# Side chains at the interface of an LptE minibinder

The target is the LPS-assembly lipoprotein LptE from Thiotrichaceae: MREIVVVPGKFSECGGRVKKLIISVLCTFIISCGFQLRGDAKFNFTSLYLQVEAAPRVAQAVAQILQEKGVKIVATPQEAQIVLYLGSEAVENRTLSVSAVSGKIEEVELNVRTNMEIRKPDGKVLSEKQTISLLRDYSFDEMAVLAMGTEAEVLQEEMFREIVAQVIRRLQVIK

The starting design is a 69-residue minibinder: SERRRQILALMRYVAAILLDNYEFLTERYREAARQGDEEMMEEARRYLRRLFRRARKAAREFGELLRAA

Predicted structure:
């Protein structure tokens, strides 16, 4: 009446779980160490005054990234090493094509943009005012589906994130 | 005829859309050229090629409609 106890020492299975844990820990450390790159987002300045004119989404995102990277957003231009202007952010649609048979819109273009300029507090222009923009083409059916769901919000957020990334890159090349 | 008049009116509307987009894309190309932005210039060229495909498609379709009217 003695049960036969199979030694549960399935070390291959135990070894598999330990290997998975070690790999997970190594991936976490690699991501933390390699991704924690305070120094890889190099700016040639440590303080910035942010001048915003009708660009709330771009300005908020840029300010957040700069603060995360150790750049101080100051209250006055006189306290700053550079002045960043962000303005006139917009989302616009253009009709690209219309059906010759029905007269219905077939294709639409989404344009997301902002203006930016970089200068010294004394007024010296470091980067002339320029428009940063993205274009995305859709069929009208795709646009209608996007408008009915949350996917339109996600797409616009993605497009604004790309705009923000371009602003950051242009700040990084300022000397 | 009424049918032919409707086709010609829609054709003028489509032509206006194509022209407006041509002017937009060529200005975008010129701005990219002034900035020396080769990637943006190539993007504008790609969008212009799409525009010309749309124009050719529209020309074929309106040609067929006018022949049938």
């Amino acid at each position: 009446m003695r049960e036969i106890v199979v030694v549960p020492g399935k070390f291959s299975e135990c070894g598999g779980r330990v290997k998975k844990l070690i790999i997970s820990v190594l991936c976490t450390f690699i991501i933390s160490c390699g991704f924690q790159l305070r120094g890889d987002a190099k700016f040639n300045f440590t303080s910035l005054y942010l001048q915003v004119e009708a660009a709330p989404r771009v300005a908020q995102a840029v300010a957040q990234i700069l603060q995360e990277k150790g750049v101080k957003i100051v209250a006055t231009p006189q306290e700053a090493q550079i002045v960043l202007y962000l303005g006139s952010e917009a989302v616009e649609n253009r009709t690209l094509s219309v059906s010759a048979v029905s007269g219905k819109i077939e294709e639409v273009e989404l344009n997301v943009r902002t203006n930016m300029e970089i200068r010294k507090p004394d007024g010296k222009v470091l980067s002339e005012k320029q428009t940063i923009s993205l274009l995305r083409d859709y069929s009208f059916d795709e646009m209608a589906v996007l408008a009915m769901g949350t996917e339109a919000e996600v797409l616009q957020e993605e497009m604004f994130r790309e705009i923000v990334a371009q602003v950051i890159r242009r700040l990084q090349v300022i000397k | 005829s009424e049918r032919r008049r409707q086709i010609l009116a829609l054709m003028r509307y489509v032509a206006a859309i194509l022209l407006d987009n041509y002017e937009f894309l060529t200005e975008r190309y010129r701005e990219a050229a002034r900035q020396g932005d080769e990637e943006m210039m190539e993007e504008a060229r790609r969008y212009l090629r799409r525009l010309f495909r749309r124009a050719r498609k529209a020309a074929r379709e309106f040609g067929e409609l006018l022949r049938a009217a």

The site lies mostly on the target's β-strands. It offers nonpolar side chains at L96, V98 and L135, a positive charge at R94, negative charges at E106, E107 and D137, and a loop containing A100 and G103. Two binder helices cover this surface.

Every structure and outcome here reflects a computed picture of the interface rather than a laboratory measurement. Each variant makes one edit to the template, meaning the best design so far.

## 1. K57E

Carrying K57E, the binder is predicted to interact with the target more weakly than the template does. K57, on helix 2, forms a salt bridge with the target's E106, whereas glutamate finds no lasting partner. Hydrogen bonds from the binder's D20 backbone and N21 to R94 also disappear. Reversing the charge probably turns a local attraction into repulsion.

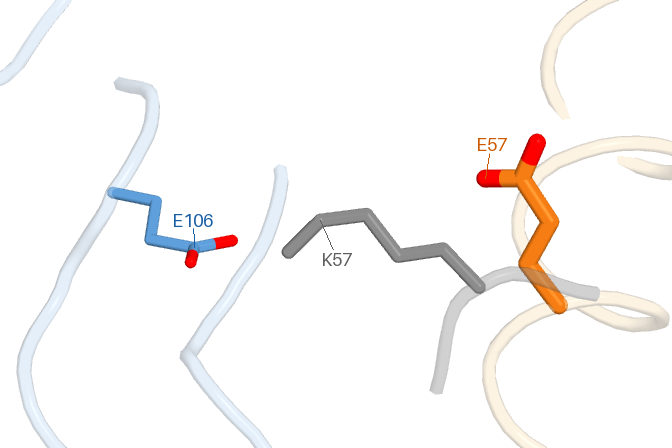
K57E beside the target's E106, with the old side chain in gray, the new one in orange and target residues in blue. Throughout, dashed lines are the polar contacts of just the one model drawn; the discussion ignores those that don't recur across predictions.

## 2. E61N

For E61N, the predicted effect on binding is unfavorable. E61, on helix 2, rests against A100 in the target's loop, and the shorter asparagine only grazes it. The binder's Y47 gains contact with D137, apparently without compensating. Glutamate may be useful here for its reach, since even a charged side chain can pack through its methylene groups.

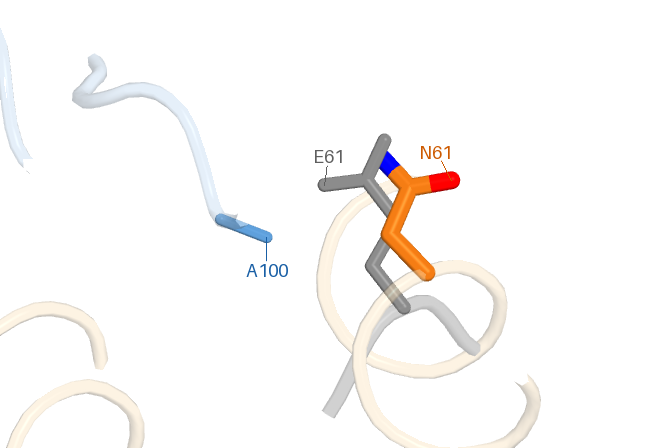
E61N and the target's A100.

## 3. F62G

In the prediction, F62G looks like a step backward. The ring of F62, on helix 2, lies against the target's A100. Glycine gives up that contact, and the binder's L65 also leaves A100. N21 loses its hydrogen bond to R94, while new packing appears at L96, L135 and D137. The likely costs are poorer coverage of the loop and glycine's tendency to loosen helices.

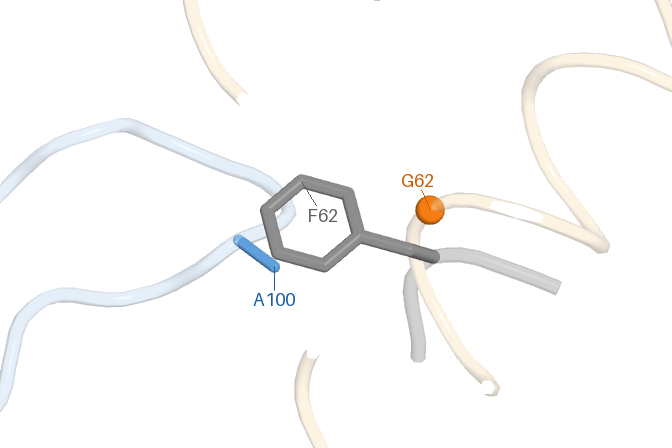
F62G and the target's A100.

## 4. E61F

For this binder, E61F is predicted to hinder binding severely. The template's glutamate sits against the target's A100, but with phenylalanine the complex cannot be modelled reliably, so there are no new contacts to interpret. The ring may be too bulky for this spot. Together with E61N, this suggests a need for a long, slender side chain.

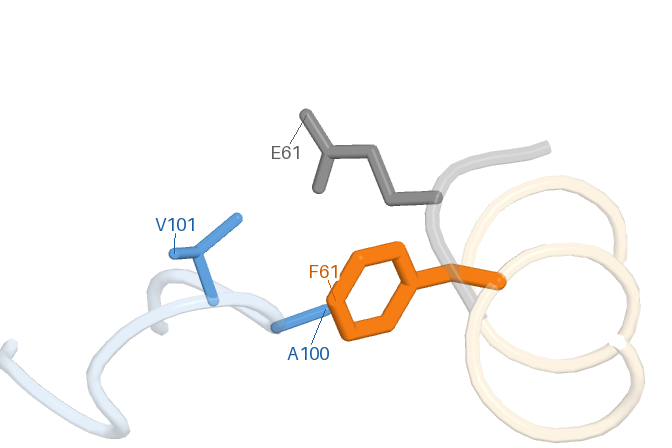
E61F with the target's A100 and V101.

## 5. D20L

D20L probably brings a large loss in predicted affinity. D20, on helix 1, holds the target's R94 through a salt bridge and a hydrogen bond from its own backbone. Leucine is similar in size but uncharged, and merely brushes the arginine. Although the binder's Y47 gains contact with D137, the charge pair at R94 appears hard to replace.

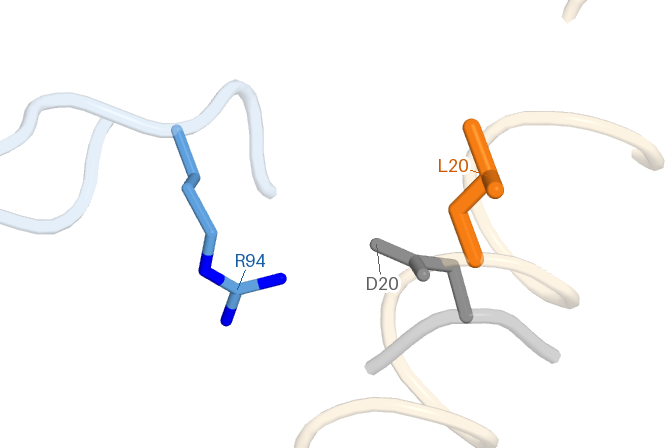
D20L and the target's R94.

## 6. N21D

With N21D, the modelled interaction is far weaker than the template's. N21, on helix 1, hydrogen-bonds to the target's R94 and to the backbone of T95. The variant yields no trustworthy binding geometry, so any explanation is tentative. Asparagine can both donate and accept hydrogen bonds, while aspartate ordinarily only accepts them. The exposed backbone of the target's strand may need that donor.

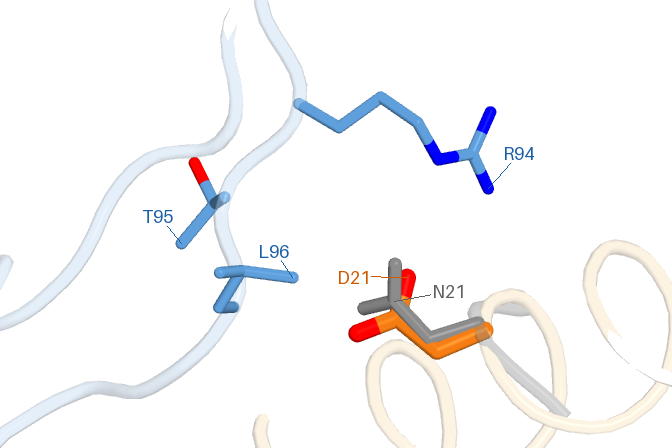
N21D, laid onto the template's pose, with the target's R94, T95 and L96.

## 7. Y47K

The computed verdict on Y47K is favorable. Y47, on helix 2, lies against the target's L135 and hydrogen-bonds to its backbone. Lysine gives up that bond but keeps the packing and adds a salt bridge with D137. Its hydrocarbon stem and charged tip seem well suited to a leucine beside an acid.

Elsewhere, the binder's D20 backbone and N21 lose their hydrogen bonds to R94, though N21 now leans against that arginine and R54 reaches S97. Y47K is carried forward into the template.

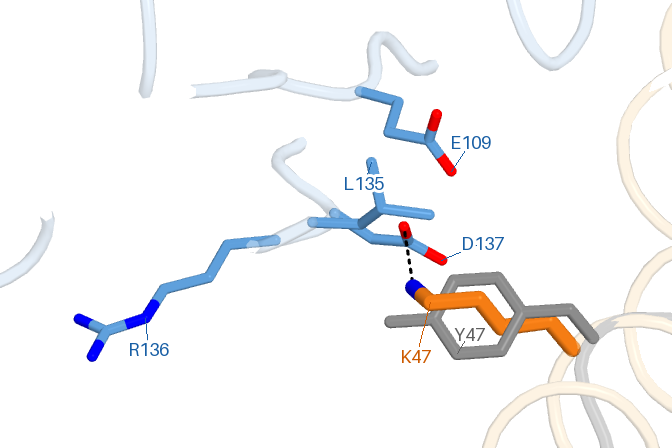
Y47K with the target's E109, L135, R136 and D137.

## 8. F24L

As modelled, F24L looks like a setback. F24, on helix 1, spans the target's R94 and L135, while leucine reaches only R94. The binder's R28 also trades its hydrogen bond to S133 for a salt bridge with E109. A broad aromatic ring probably bridges the neighboring strands better than a smaller aliphatic group.

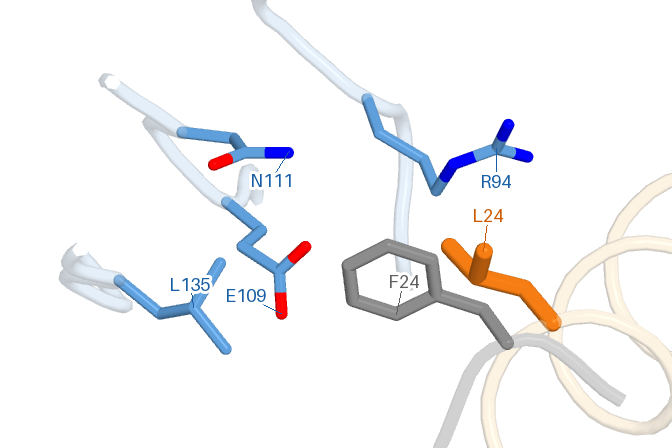
F24L with the target's R94, E109, N111 and L135.

## 9. R54T

R54T is predicted to be binding-neutral. R54, on helix 2, lies across the target's L96 and S97 and forms salt bridges with E107 and D137. Threonine retains only a faint touch on S97.

Helix 1 contacts shift as well. N21 gains hydrogen bonds to R94 and the L96 backbone, and R28 pairs with E109, while some packing at T95, R94 and L135 is lost. The gains may offset the losses, showing that a well-connected residue need not be indispensable. The template keeps R54.

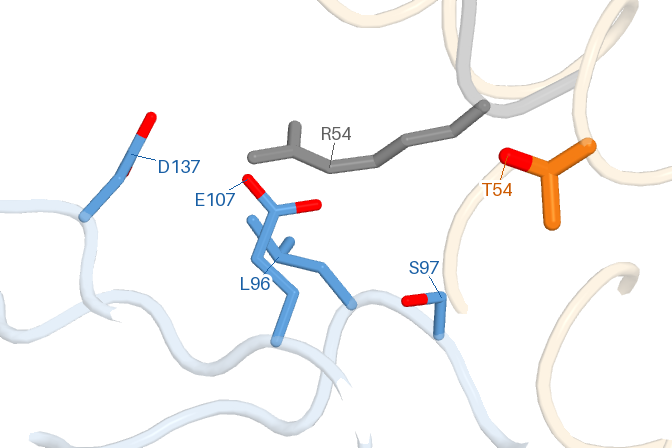
R54T with the target's L96, S97, E107 and D137.

## 10. D37Q

D37Q probably makes no real difference to predicted affinity. D37 sits in a binder loop and only skims the target's R170. Glutamine skims both R170 and Q130, and the binder's R54 slips off S97. Position 37 seems too peripheral for this swap to matter, and the edit is not kept.

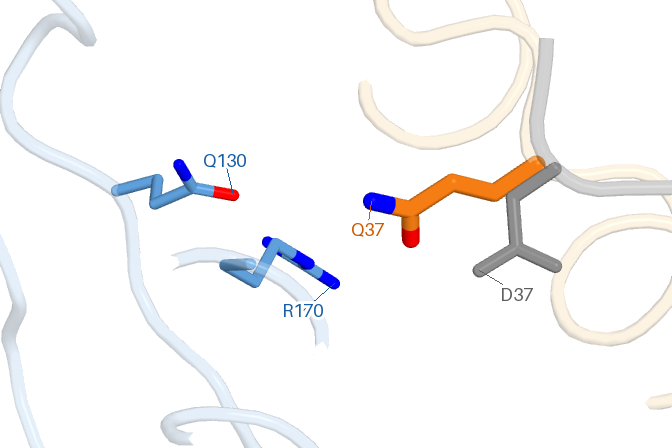
D37Q with the target's Q130 and R170.

## 11. F24V

Carrying F24V, the binder is expected to engage the target more weakly than the template does. Like leucine, valine keeps contact with the target's R94 but loses L135. The binder's R28 again leaves S133 for E109, this time also approaching the like-charged R94. K47 loses L135 and R54 loses D137, while N21 gains L96. Both smaller replacements suggest that position 24 needs size as well as nonpolar character.

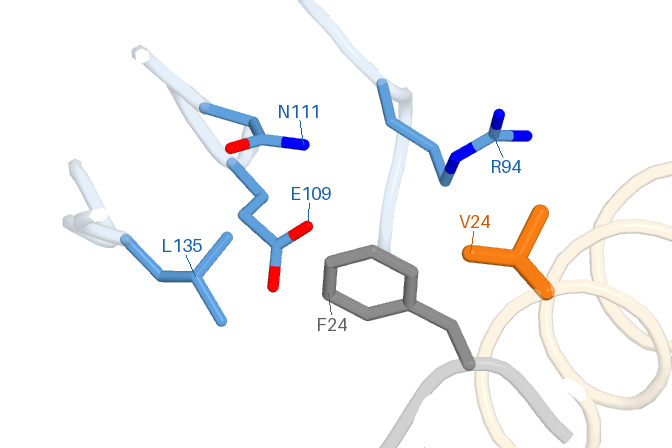
F24V with the target's R94, E109, N111 and L135.

## 12. L18Q

For L18Q, the computed call is neutral. L18, on helix 1, has only marginal contact with the target's L96, and glutamine has none that persists. The binder's R54 loses S97 and K57 loses its salt bridge to E106, without evident cost. L18 apparently contributes little directly to the interface, and it stays in the template.

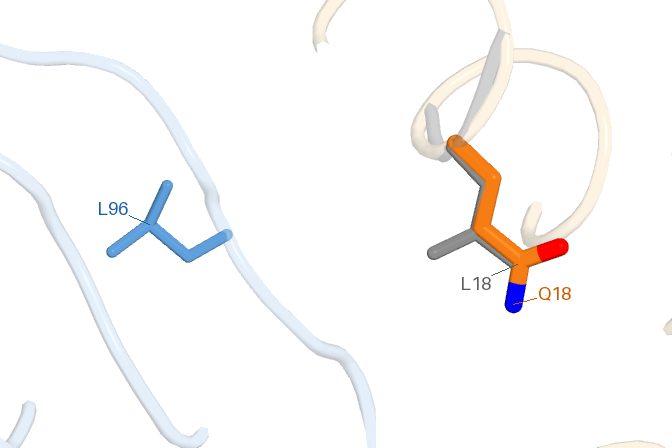
L18Q and the target's L96.

## 13. E31D

In the prediction, E31D looks like a wash. E31, on helix 1, just reaches the target's Q130. Aspartate keeps the charge but is a methylene shorter and loses even that touch. There was probably little to lose, and the template retains E31.

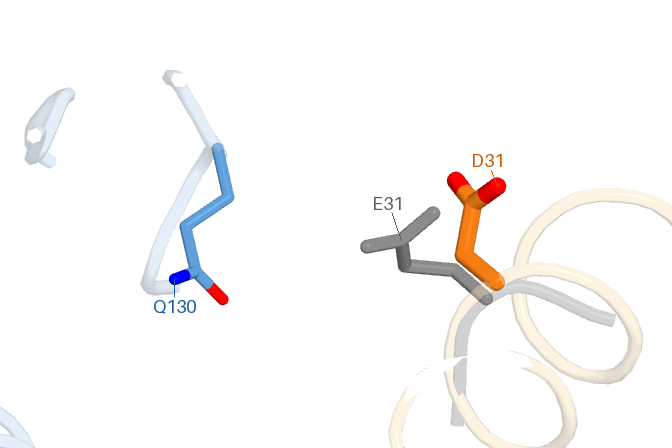
E31D and the target's Q130.

## 14. R54K

For this binder, R54K is predicted to hinder binding. Lysine preserves arginine's contact with the target's S97 and its salt bridge to E107, but loses L96 and D137. The binder's K57 and L65 also let go of E106 and A100, respectively, while N21 gains L96.

The local losses cannot be the whole explanation, because threonine gives up more and fares about as well as arginine. Changes elsewhere may matter, but the contacts do not settle this.

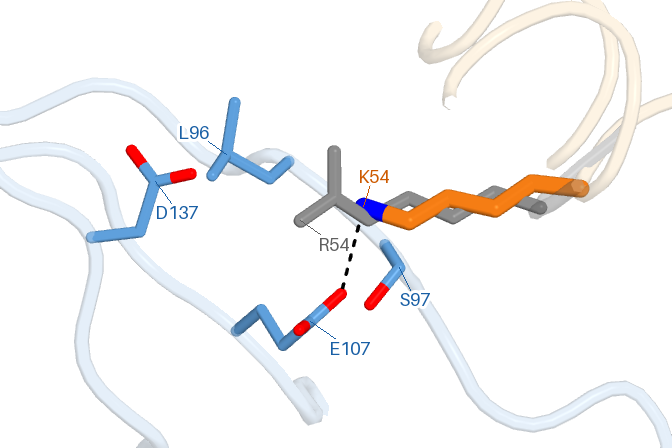
R54K with the target's L96, S97, E107 and D137.

## 15. R28Y

R28Y probably brings a gain in predicted affinity. R28, on helix 1, hydrogen-bonds to the side chain and backbone of the target's S133 and lies against L135. Tyrosine keeps only the L135 contact. However, the binder's E31 now settles against T131 and hydrogen-bonds to its backbone, and N21 gains contact with L96. The ring may suit the leucine surface better and let the helix sit more closely along the strand. R28Y is carried forward.

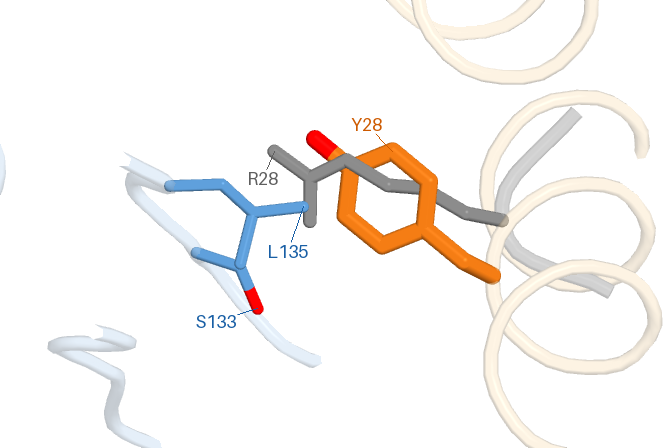
R28Y with the target's S133 and L135.

## The resulting design

The best design overall combines Y47K and R28Y: SERRRQILALMRYVAAILLDNYEFLTEYYREAARQGDEEMMEEARRKLRRLFRRARKAAREFGELLRAA

Its interface is modelled with confidence, and it is predicted to bind far better than the starting design. In this model, the binder's K47 pairs with E109 as well as D137. R34 and Q35 hydrogen-bond to the target's backbone at K129 and T131, respectively, and Q35 also contacts Q130 and R170.

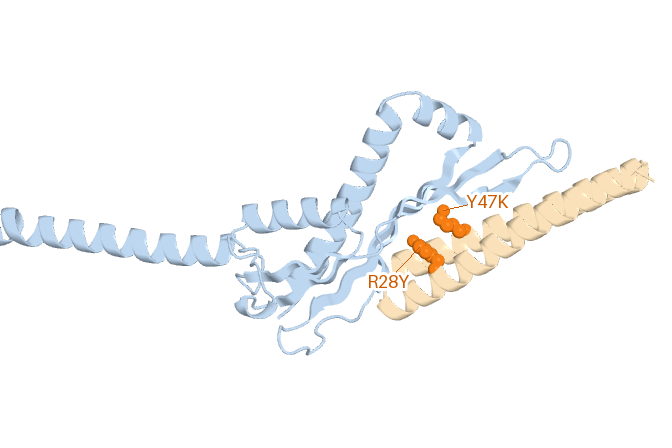
The final complex, with the target in pale blue, the binder in pale orange and the side chains that differ from the start as orange spheres.

## What this target wants from a binder

Around the target's R94 and T95, the predictions favor an acid at binder position 20 and a neutral amide at 21. Around L135, they favor aromatic rings at 24 and 28, plus a lysine at 47 that reaches the nearby acids. At the A100 loop, they favor the long glutamate at 61 and the bulky phenylalanine at 62. The binder's L10, Y13, V14, I17 and L65 cover the stretch from T95 to G103, and R50 pairs with D137, though none of these was varied.

The predictions argue most strongly against leucine at 20, aspartate at 21 and phenylalanine at 61. They also disfavor shrinking 24, 61 or 62, and placing an acid at 57, near the target's E106. Position 54 accepts arginine or threonine better than lysine, while 18, 31 and 37 tolerate the substitutions tried, although E31 joins the interface only afterward.